Target, human cytochrome c oxidase assembly factor 8 (COA8): APERGAERRDTAPSGVSRFCPPRKSCHDWIGPPDKYSNLRPVHFYIPENESPLEQKLRKLRQETQEWNQQFWANQNLTFSKEKEEFIHSRLKTKGLGLRTESGQKATLNAEEMADFYKEFLSKNFQKHMYYNRDWYKRNFAITFFMGKVALERIWNKLKQKQKKRSN

Starting antibody Fv: VH: EVQLVESGGGLVQPGRSLRLSCAASGFTFSSYAMNWVRQAPGKGLEWVSYISGSGGSTSYADSVQGRFTISRDNGKNSLYLQMNSLRAEDTALYFCARDTEYGSWSFDYWGQGTMVTVSS VL: QSELTQPRSVSGSPGQSVTISCTGTSSNIGAGYEVHWYQQHPGKAPKLLISDNSNRPSGVPDRFSGSKSGNTASLTISGLQAEDEADYYCQSYDSSLDAYVFGTGTDVTVL

Here is the predicted structure of the unmutated complex.
Amino acid sequence: APERGAERRDTAPSGVSRFCPPRKSCHDWIGPPDKYSNLRPVHFYIPENESPLEQKLRKLRQETQEWNQQFWANQNLTFSKEKEEFIHSRLKTKGLGLRTESGQKATLNAEEMADFYKEFLSKNFQKHMYYNRDWYKRNFAITFFMGKVALERIWNKLKQKQKKRSN
Amino acid sequence: EVQLVESGGGLVQPGRSLRLSCAASGFTFSSYAMNWVRQAPGKGLEWVSYISGSGGSTSYADSVQGRFTISRDNGKNSLYLQMNSLRAEDTALYFCARDTEYGSWSFDYWGQGTMVTVSS
Amino acid sequence: QSELTQPRSVSGSPGQSVTISCTGTSSNIGAGYEVHWYQQHPGKAPKLLISDNSNRPSGVPDRFSGSKSGNTASLTISGLQAEDEADYYCQSYDSSLDAYVFGTGTDVTVL
């Protein structure tokens, strides 16, 4: 049986499609896979005393997540749509119906489908190359801000310690 | 070379609508947040609206909230501003501007602007 | 909408230095948000001149420099030249408005 945290009283009912994060969480947390992109969203904690650096990091992570989800949702949709169109077109060219004699969807064999996969990869190569470059740029920026935030938090802890000792 | 070209400005009566466009080229459009900034004749710069690179997050100046809608089409490298219920105080040159979202929260490239005049 | 305060105008002779102030509040510059500067010649679009308080983008002459302390940022033009005659704007982010904010603008005149 799945373990339930002390802060969450119930499991989402079967058939619920929407993600429902805890009301008061002091931590980032990860939800179920998105229906279209198949990626798991991160829900970001916003502290009451969020610094400008912390805010910049959070917004950058949020936007990077949305950018990534949008890219893969669009690619997954395009892939599925173009695959069905390719199959339909090739079946039509062969004089075959969209369904077999048993009523199931007609398909193409692996050799025929290889033409689709080659065409799709070739057509989308440049798009994925730019995606990979941008992905690295975004992650470098995130790592840079994480370092700056870590240093800021260390500095703030030292100031708090110094204050307590002087009292 | 980064280029931003605004269009869609013109003369309109108060209460009417107008849609601005900004065509982007020379960079990966979807990787950058975009903004609209306006400048009334003889006046300073005023930020109007923001949209994230993905389009998932938007923000508006109080003066236009509820009347203007920013959007983008990353497939067409285009930014839009739908302006409804226009008022005389919306008269301005409207710039689209690229946001350096990765770090600075500054506007590193600007278009030449498109003029919107709201007058009876 | 909140604005950052700048002097209306500043003037100087060629070769002199001029400084433009940009004063904000505790919800923008005073909260620690960076200040950026733009130069706008008449009839032209603004151009990013200084980012992140003091960083000069490629192509910006080193006679332009920026700084920030407390609620106030400053743009200094050393060795003023005729082409520096333009309007100058500062810009930051305001957390209470969740909005970008511009300064009121400064007209720099070269005598």

Binder residues carry H: or L: for the heavy or light chain and are numbered sequentially along each; residues without a prefix are the target's. All structures and effects described here were predicted by computation, and none was tested experimentally.

The site was a helical, heavily charged surface. At one end, L:Y33, L:Y93 and H:W105 covered P52, Q55, K56 and K59, while L:E34 formed a salt bridge with K56 and L:D98 with K59. CDR-H2 hydrogen-bonded to E63 and Q70, and framework residue H:N74 also reached Q70. On a second helical stretch, H:S31 bonded to D134 and H:Y102 lay against K137 and R138. Each mutant was built on the best design so far, called the parent.

H:G53->S with L:E34->D, set against the starting design, gave a large predicted advantage to the parent. The CDR-H2 glycine had bonded to E63 through its backbone, and the CDR-L1 glutamate had paired with K56. The mutant could not be placed reliably on the target, so its contacts offered no explanation, and neither replacement could be singled out.

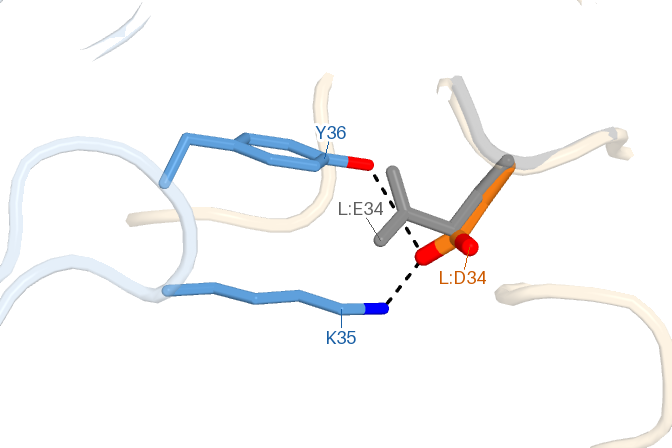
L:E34->D near target K35 and Y36, with the old binder laid onto the new pose (old side chain gray, new one orange, target residues blue). Each close-up shows one of several predicted models, with close polar atoms joined by dashes; the description keeps to bonds found in a majority of the models.

H:S59->E, in CDR-H2, was predicted to be affinity-neutral and was not kept. Neither side chain held a steady contact. Elsewhere, H:Y102 reached L60, L:Y93 moved its hydrogen bond from Q55 to K59, and L:D98 lost its bridge to K59, changes that apparently balanced out.

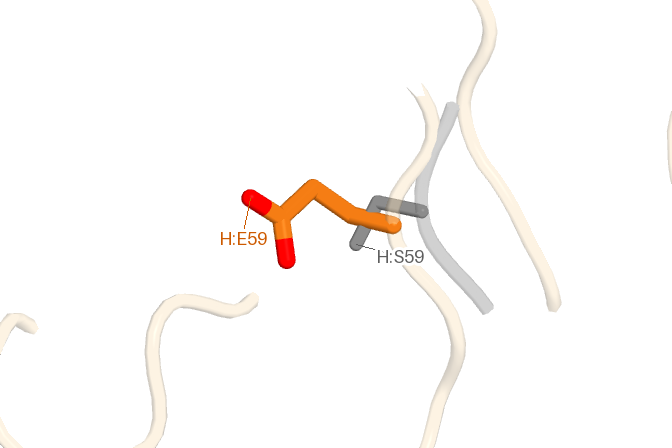
H:S59->E, with no target residue close enough to be drawn.

In computed affinity, H:Y102->F was a slight improvement, and this mutant became the parent. The CDR-H3 ring still rested on K137 and R138 and now also met A141. Removing the hydroxyl probably suited a patch formed by an alanine methyl and the aliphatic stems of two basic residues.

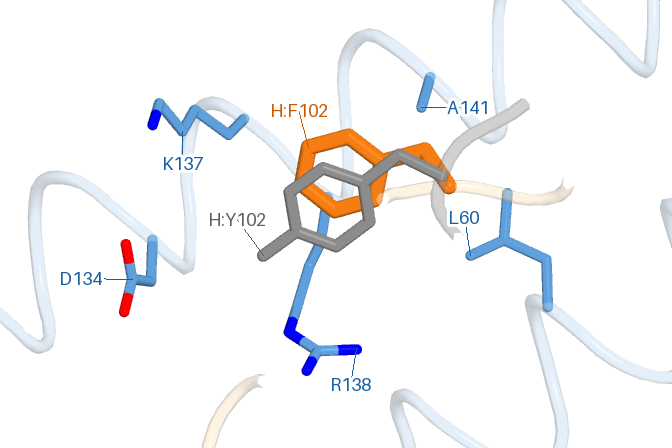
H:Y102->F among target L60, D134, K137, R138 and A141.

Introduced into this parent, H:F102->Y, H:S104->D and L:E34->D produced a loss in predicted binding. The ring traded A141 for L60, H:D104 only grazed K56 as the serine had, and L:D34 kept the bridge to K56. The binder shifted, losing hydrogen bonds from H:S31 to R138, H:N74 to Q70 and H:G103 to K56. The extra acid thus added no salt bridge to offset those losses.

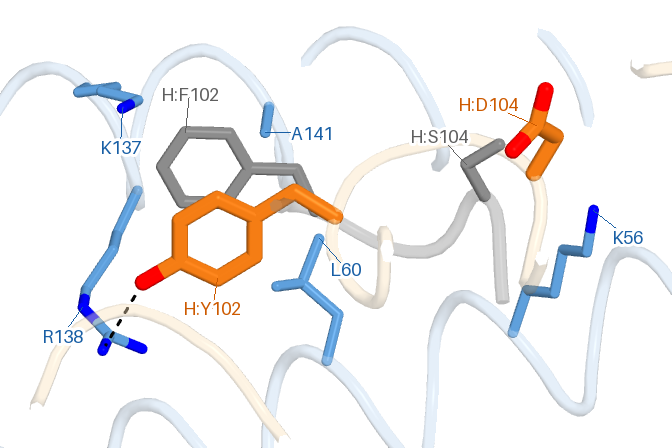
H:F102->Y and H:S104->D with target K56, L60, K137, R138 and A141.

For H:S54->R, H:F102->Y and L:E34->D, the prediction was that binding fell sharply. H:S54 had sat against E66 and hydrogen-bonded to both E66 and Q70. Arginine may have been too bulky for that close CDR-H2 contact despite its complementary charge, but the mutant had no dependable pose to confirm this.

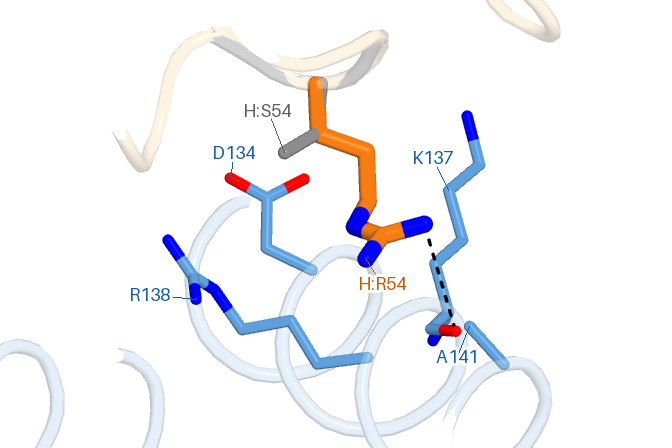
H:S54->R near target D134, K137, R138 and A141, with the old binder laid onto the new pose.

H:S57->R, H:F102->Y and L:E34->D versus the parent came out heavily in the parent's favor for modelled binding. H:S57, also in CDR-H2, had only brushed E66. Again no convincing binding geometry emerged, leaving the cause open.

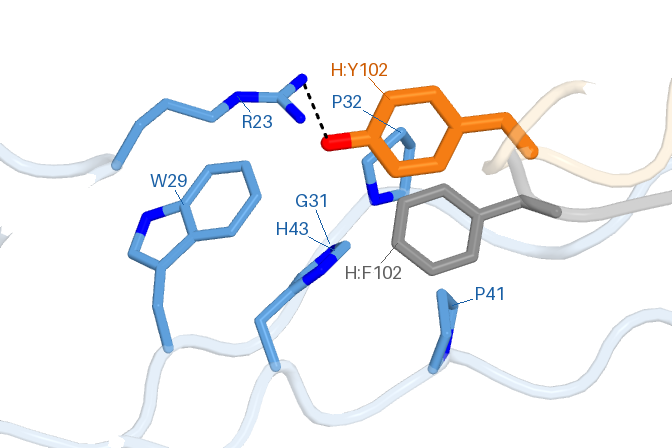
H:F102->Y near target R23, W29, G31, P32, P41 and H43, with the old binder laid onto the new pose.

Together, H:A33->G, H:G53->S and H:R98->K were predicted to enhance affinity, and all were carried forward. H:G53 had by now only skimmed Q70, whereas the serine hydrogen-bonded to R138, linking CDR-H2 to the second helical stretch. The pose shifted, H:S52 settled against E63, and the H:S104 backbone bonded to K56. Neither H:33 nor H:98 held a target contact before or after. The serine's bond was a plausible contributor, but the same replacement had appeared in the unsuccessful first mutant, so its value probably depended on its companions.

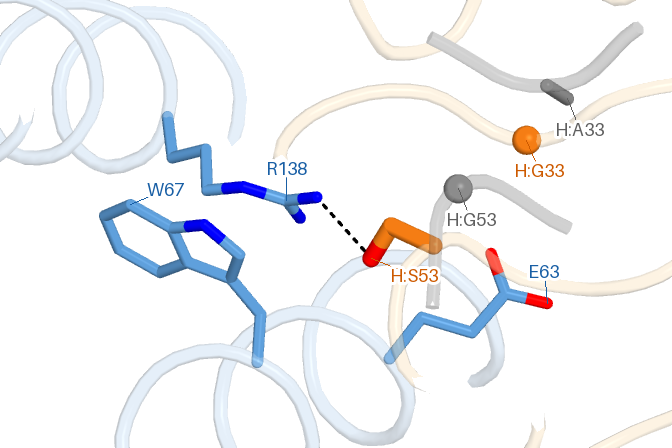
H:G53->S and H:A33->G with target E63, W67 and R138.

Computed affinity for H:E101->Y, H:F102->Y and L:E34->D showed a decline from the new parent. In CDR-H3, the salt bridge from H:E101 to K137 gave way to a glancing tyrosine contact, and the ring at H:102 kept K137 but lost R138. H:N74 also released Q70. L:D34 still paired with K56 and L:D52 joined it, which apparently did not compensate for the thinner contact around K137 and R138.

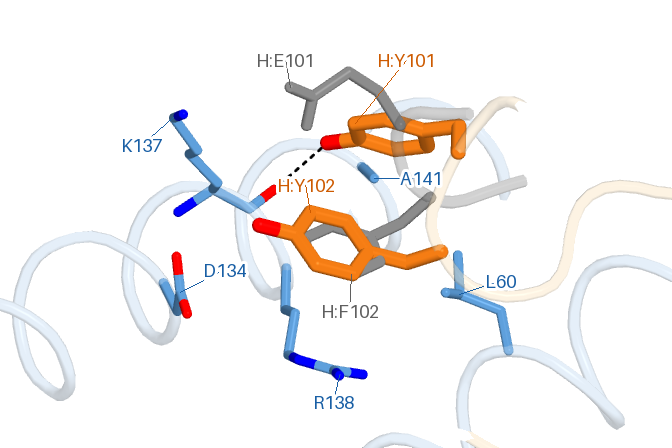
H:F102->Y and H:E101->Y with target L60, D134, K137, R138 and A141.

Placed in the parent, H:F102->Y, H:S106->Y and L:E34->D produced a large loss in expected binding. H:Y102 kept the ring's contacts and added L60, the K56 bridge survived, and H:106 engaged no target residue in either form. However, hydrogen bonds from H:T28 to R133, H:S31 to R138 and H:N74 to Q70 disappeared. A bulky residue at H:106 may have disturbed CDR-H3 and, through it, the seating of the heavy chain.

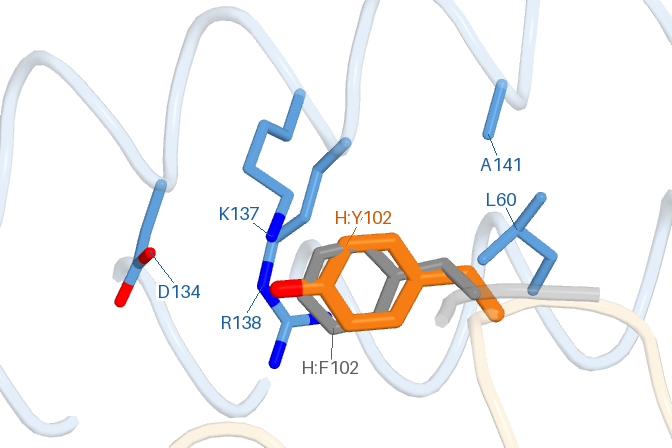
H:F102->Y with target L60, D134, K137, R138 and A141.

The call for H:S59->E, tried alone on the current parent, was that predicted binding stayed flat. Unlike the serine, the glutamate just reached K59, but it formed no salt bridge, and L:Y93 lost its bond to Q55. The parent was retained.

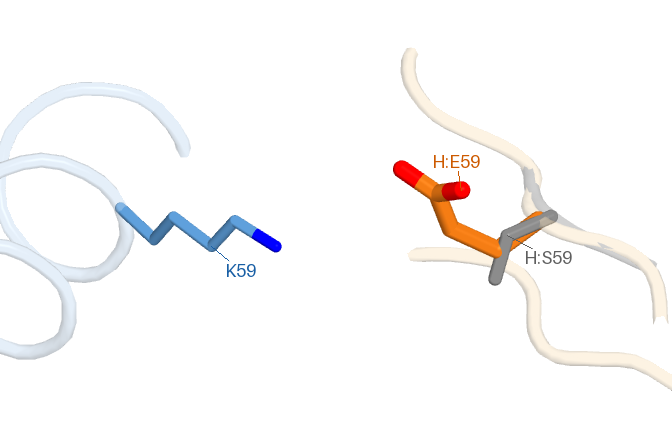
H:S59->E beside target K59.

Comparing H:S53->T, H:F102->Y and L:E34->D with the parent gave the parent a wide advantage in predicted binding. Threonine lost the serine's bond to R138 and made only marginal contact with E63, W67, Q70 and R138. The other two positions kept their partners, but bonds from H:T28 to R133, H:S54 to Q70 and H:S104 to K56 were lost. The added methyl may have crowded a spot that accommodated glycine or serine, although it was not tested alone.

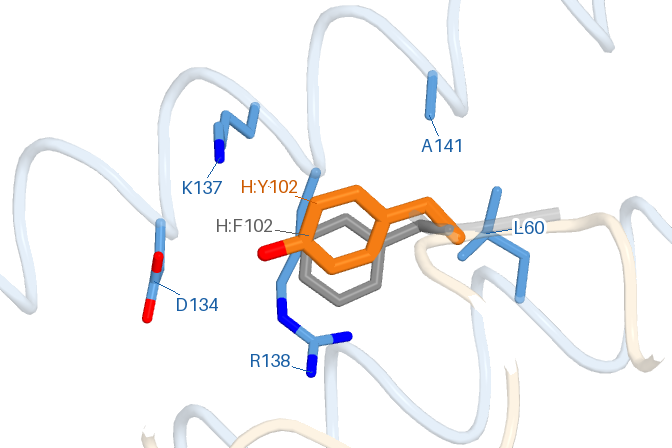
H:F102->Y amid target L60, D134, K137, R138 and A141.

The combination of H:S59->E, H:D99->Q and L:Y100->H was modelled as affinity-neutral and was set aside. H:E59 now formed a salt bridge with K59, and L:D52 formed one with K56, while the replaced CDR-H3 and CDR-L3 positions still had no steady contact. Lost hydrogen bonds from H:S31, H:S104 and L:Y93 may have cancelled the new charge pairs.

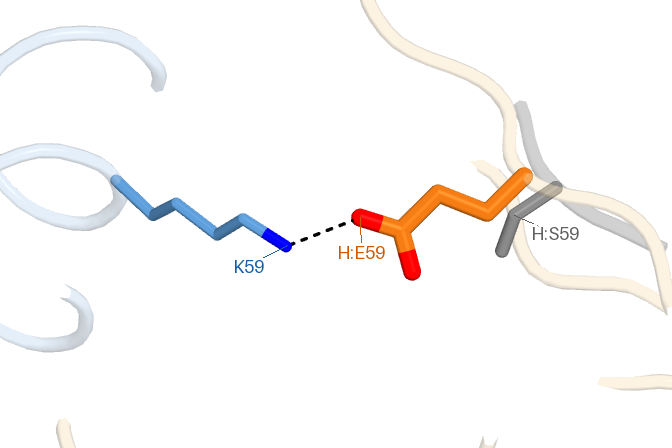
H:S59->E with target K59.

Predicted affinity with H:S59->E, H:T100->Y, H:S106->A and L:G30->E was an improvement over the parent, and all four were carried forward. Only H:E59 engaged the target directly, bridging to K59. H:F102 extended its packing to D134 and L:D52 paired with K56, while H:E101 let go of K137, H:S104 of K56 and L:Y93 of Q55. Both new bridges had also appeared in the preceding tie, so they hardly explained the gain alone. The CDR-H3 replacements may have helped position H:F102, but none was isolated.

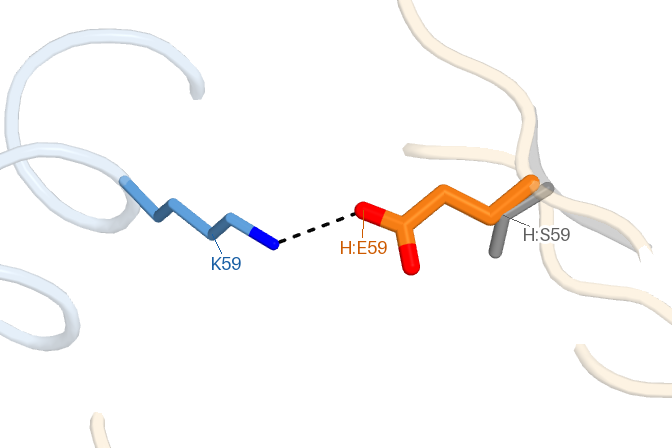
H:S59->E and target K59.

Introduced into that design, H:A106->G, L:E30->G and L:E34->D produced no net change in computed binding, and the parent stayed. The first two positions still lacked steady contacts, and aspartate preserved the bridge to K56. This suggested that L:E30 was dispensable and that the shorter acid at L:34, present in so many weaker mutants, was tolerable at least in this setting.

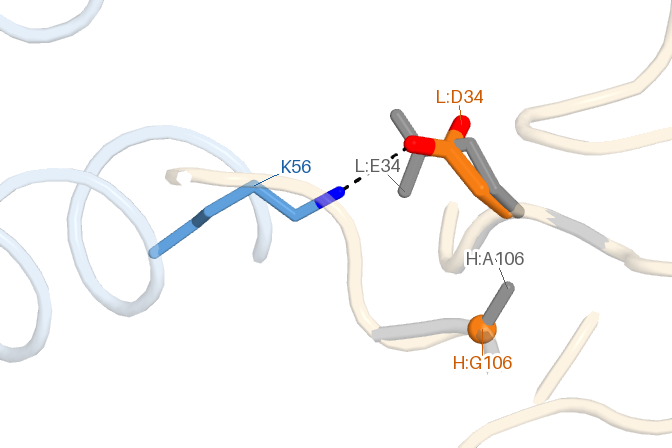
L:E34->D and H:A106->G with target K56.

For H:F102->S, H:A106->S and L:E34->D, predicted binding was far down. H:F102 had lain across D134, K137 and R138, and the mutant found no trustworthy placement. Since earlier parents had carried H:S106 and the preceding mutant had tolerated L:D34, removal of the aromatic ring was the likeliest cause.

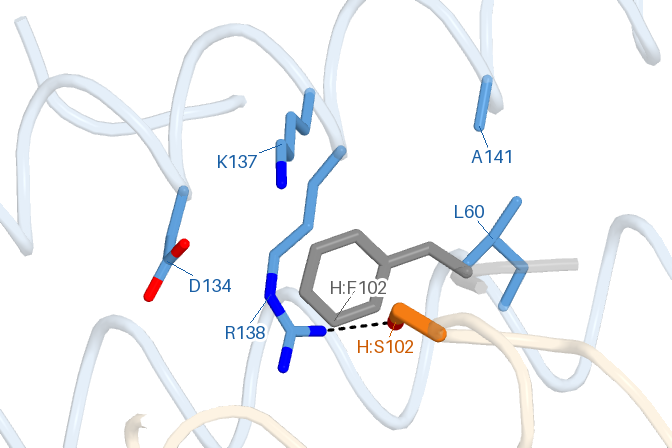
H:F102->S with target L60, D134, K137, R138 and A141.

The best design overall carried H:A33->G, H:G53->S, H:S59->E, H:R98->K, H:T100->Y, H:Y102->F, H:S106->A and L:G30->E. It had a confidently modelled interface and was predicted to bind far better than the starting design.

Its sequence: VH: EVQLVESGGGLVQPGRSLRLSCAASGFTFSSYGMNWVRQAPGKGLEWVSYISSSGGSTEYADSVQGRFTISRDNGKNSLYLQMNSLRAEDTALYFCAKDYEFGSWAFDYWGQGTMVTVSS VL: QSELTQPRSVSGSPGQSVTISCTGTSSNIEAGYEVHWYQQHPGKAPKLLISDNSNRPSGVPDRFSGSKSGNTASLTISGLQAEDEADYYCQSYDSSLDAYVFGTGTDVTVL

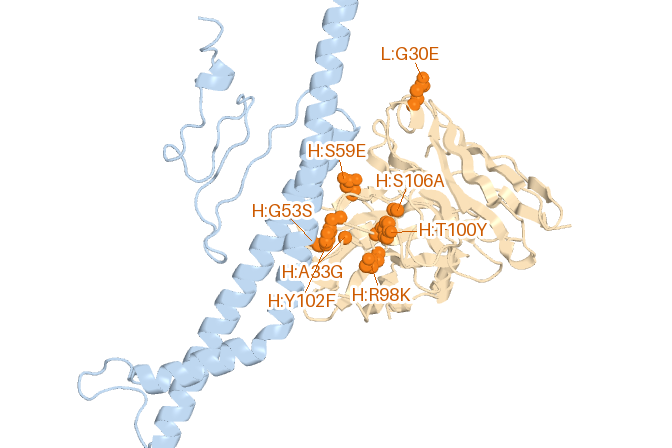
The whole final complex, with the target pale blue, the binder pale orange and side chains that differ from the start as orange spheres.

Against this target, the predictions favored an aromatic ring at H:102 lying over D134, K137 and R138, with phenylalanine slightly ahead of tyrosine. They favored small hydrogen-bonding residues in CDR-H2, with H:S53 facing R138 and H:S54 facing E66 and Q70, supported by H:T28, H:S31, H:Y50 and H:N74. At the other end, H:W105 and L:Y33, which were never varied, supplied aromatic packing around Q55. Acids at L:34, L:52 and H:59 met K56 and K59, although extra salt bridges did not by themselves ensure a gain.

The predictions disfavored mutants that removed the H:102 ring, put arginine at H:54 or H:57, threonine at H:53, aspartate at H:104, or tyrosine at H:101 or H:106. Each of those came with other replacements, so the individual warnings remained provisional. Overall, the preferred binder kept its CDR-H3 ring well seated, its CDR-H2 tip compact and H:106 small.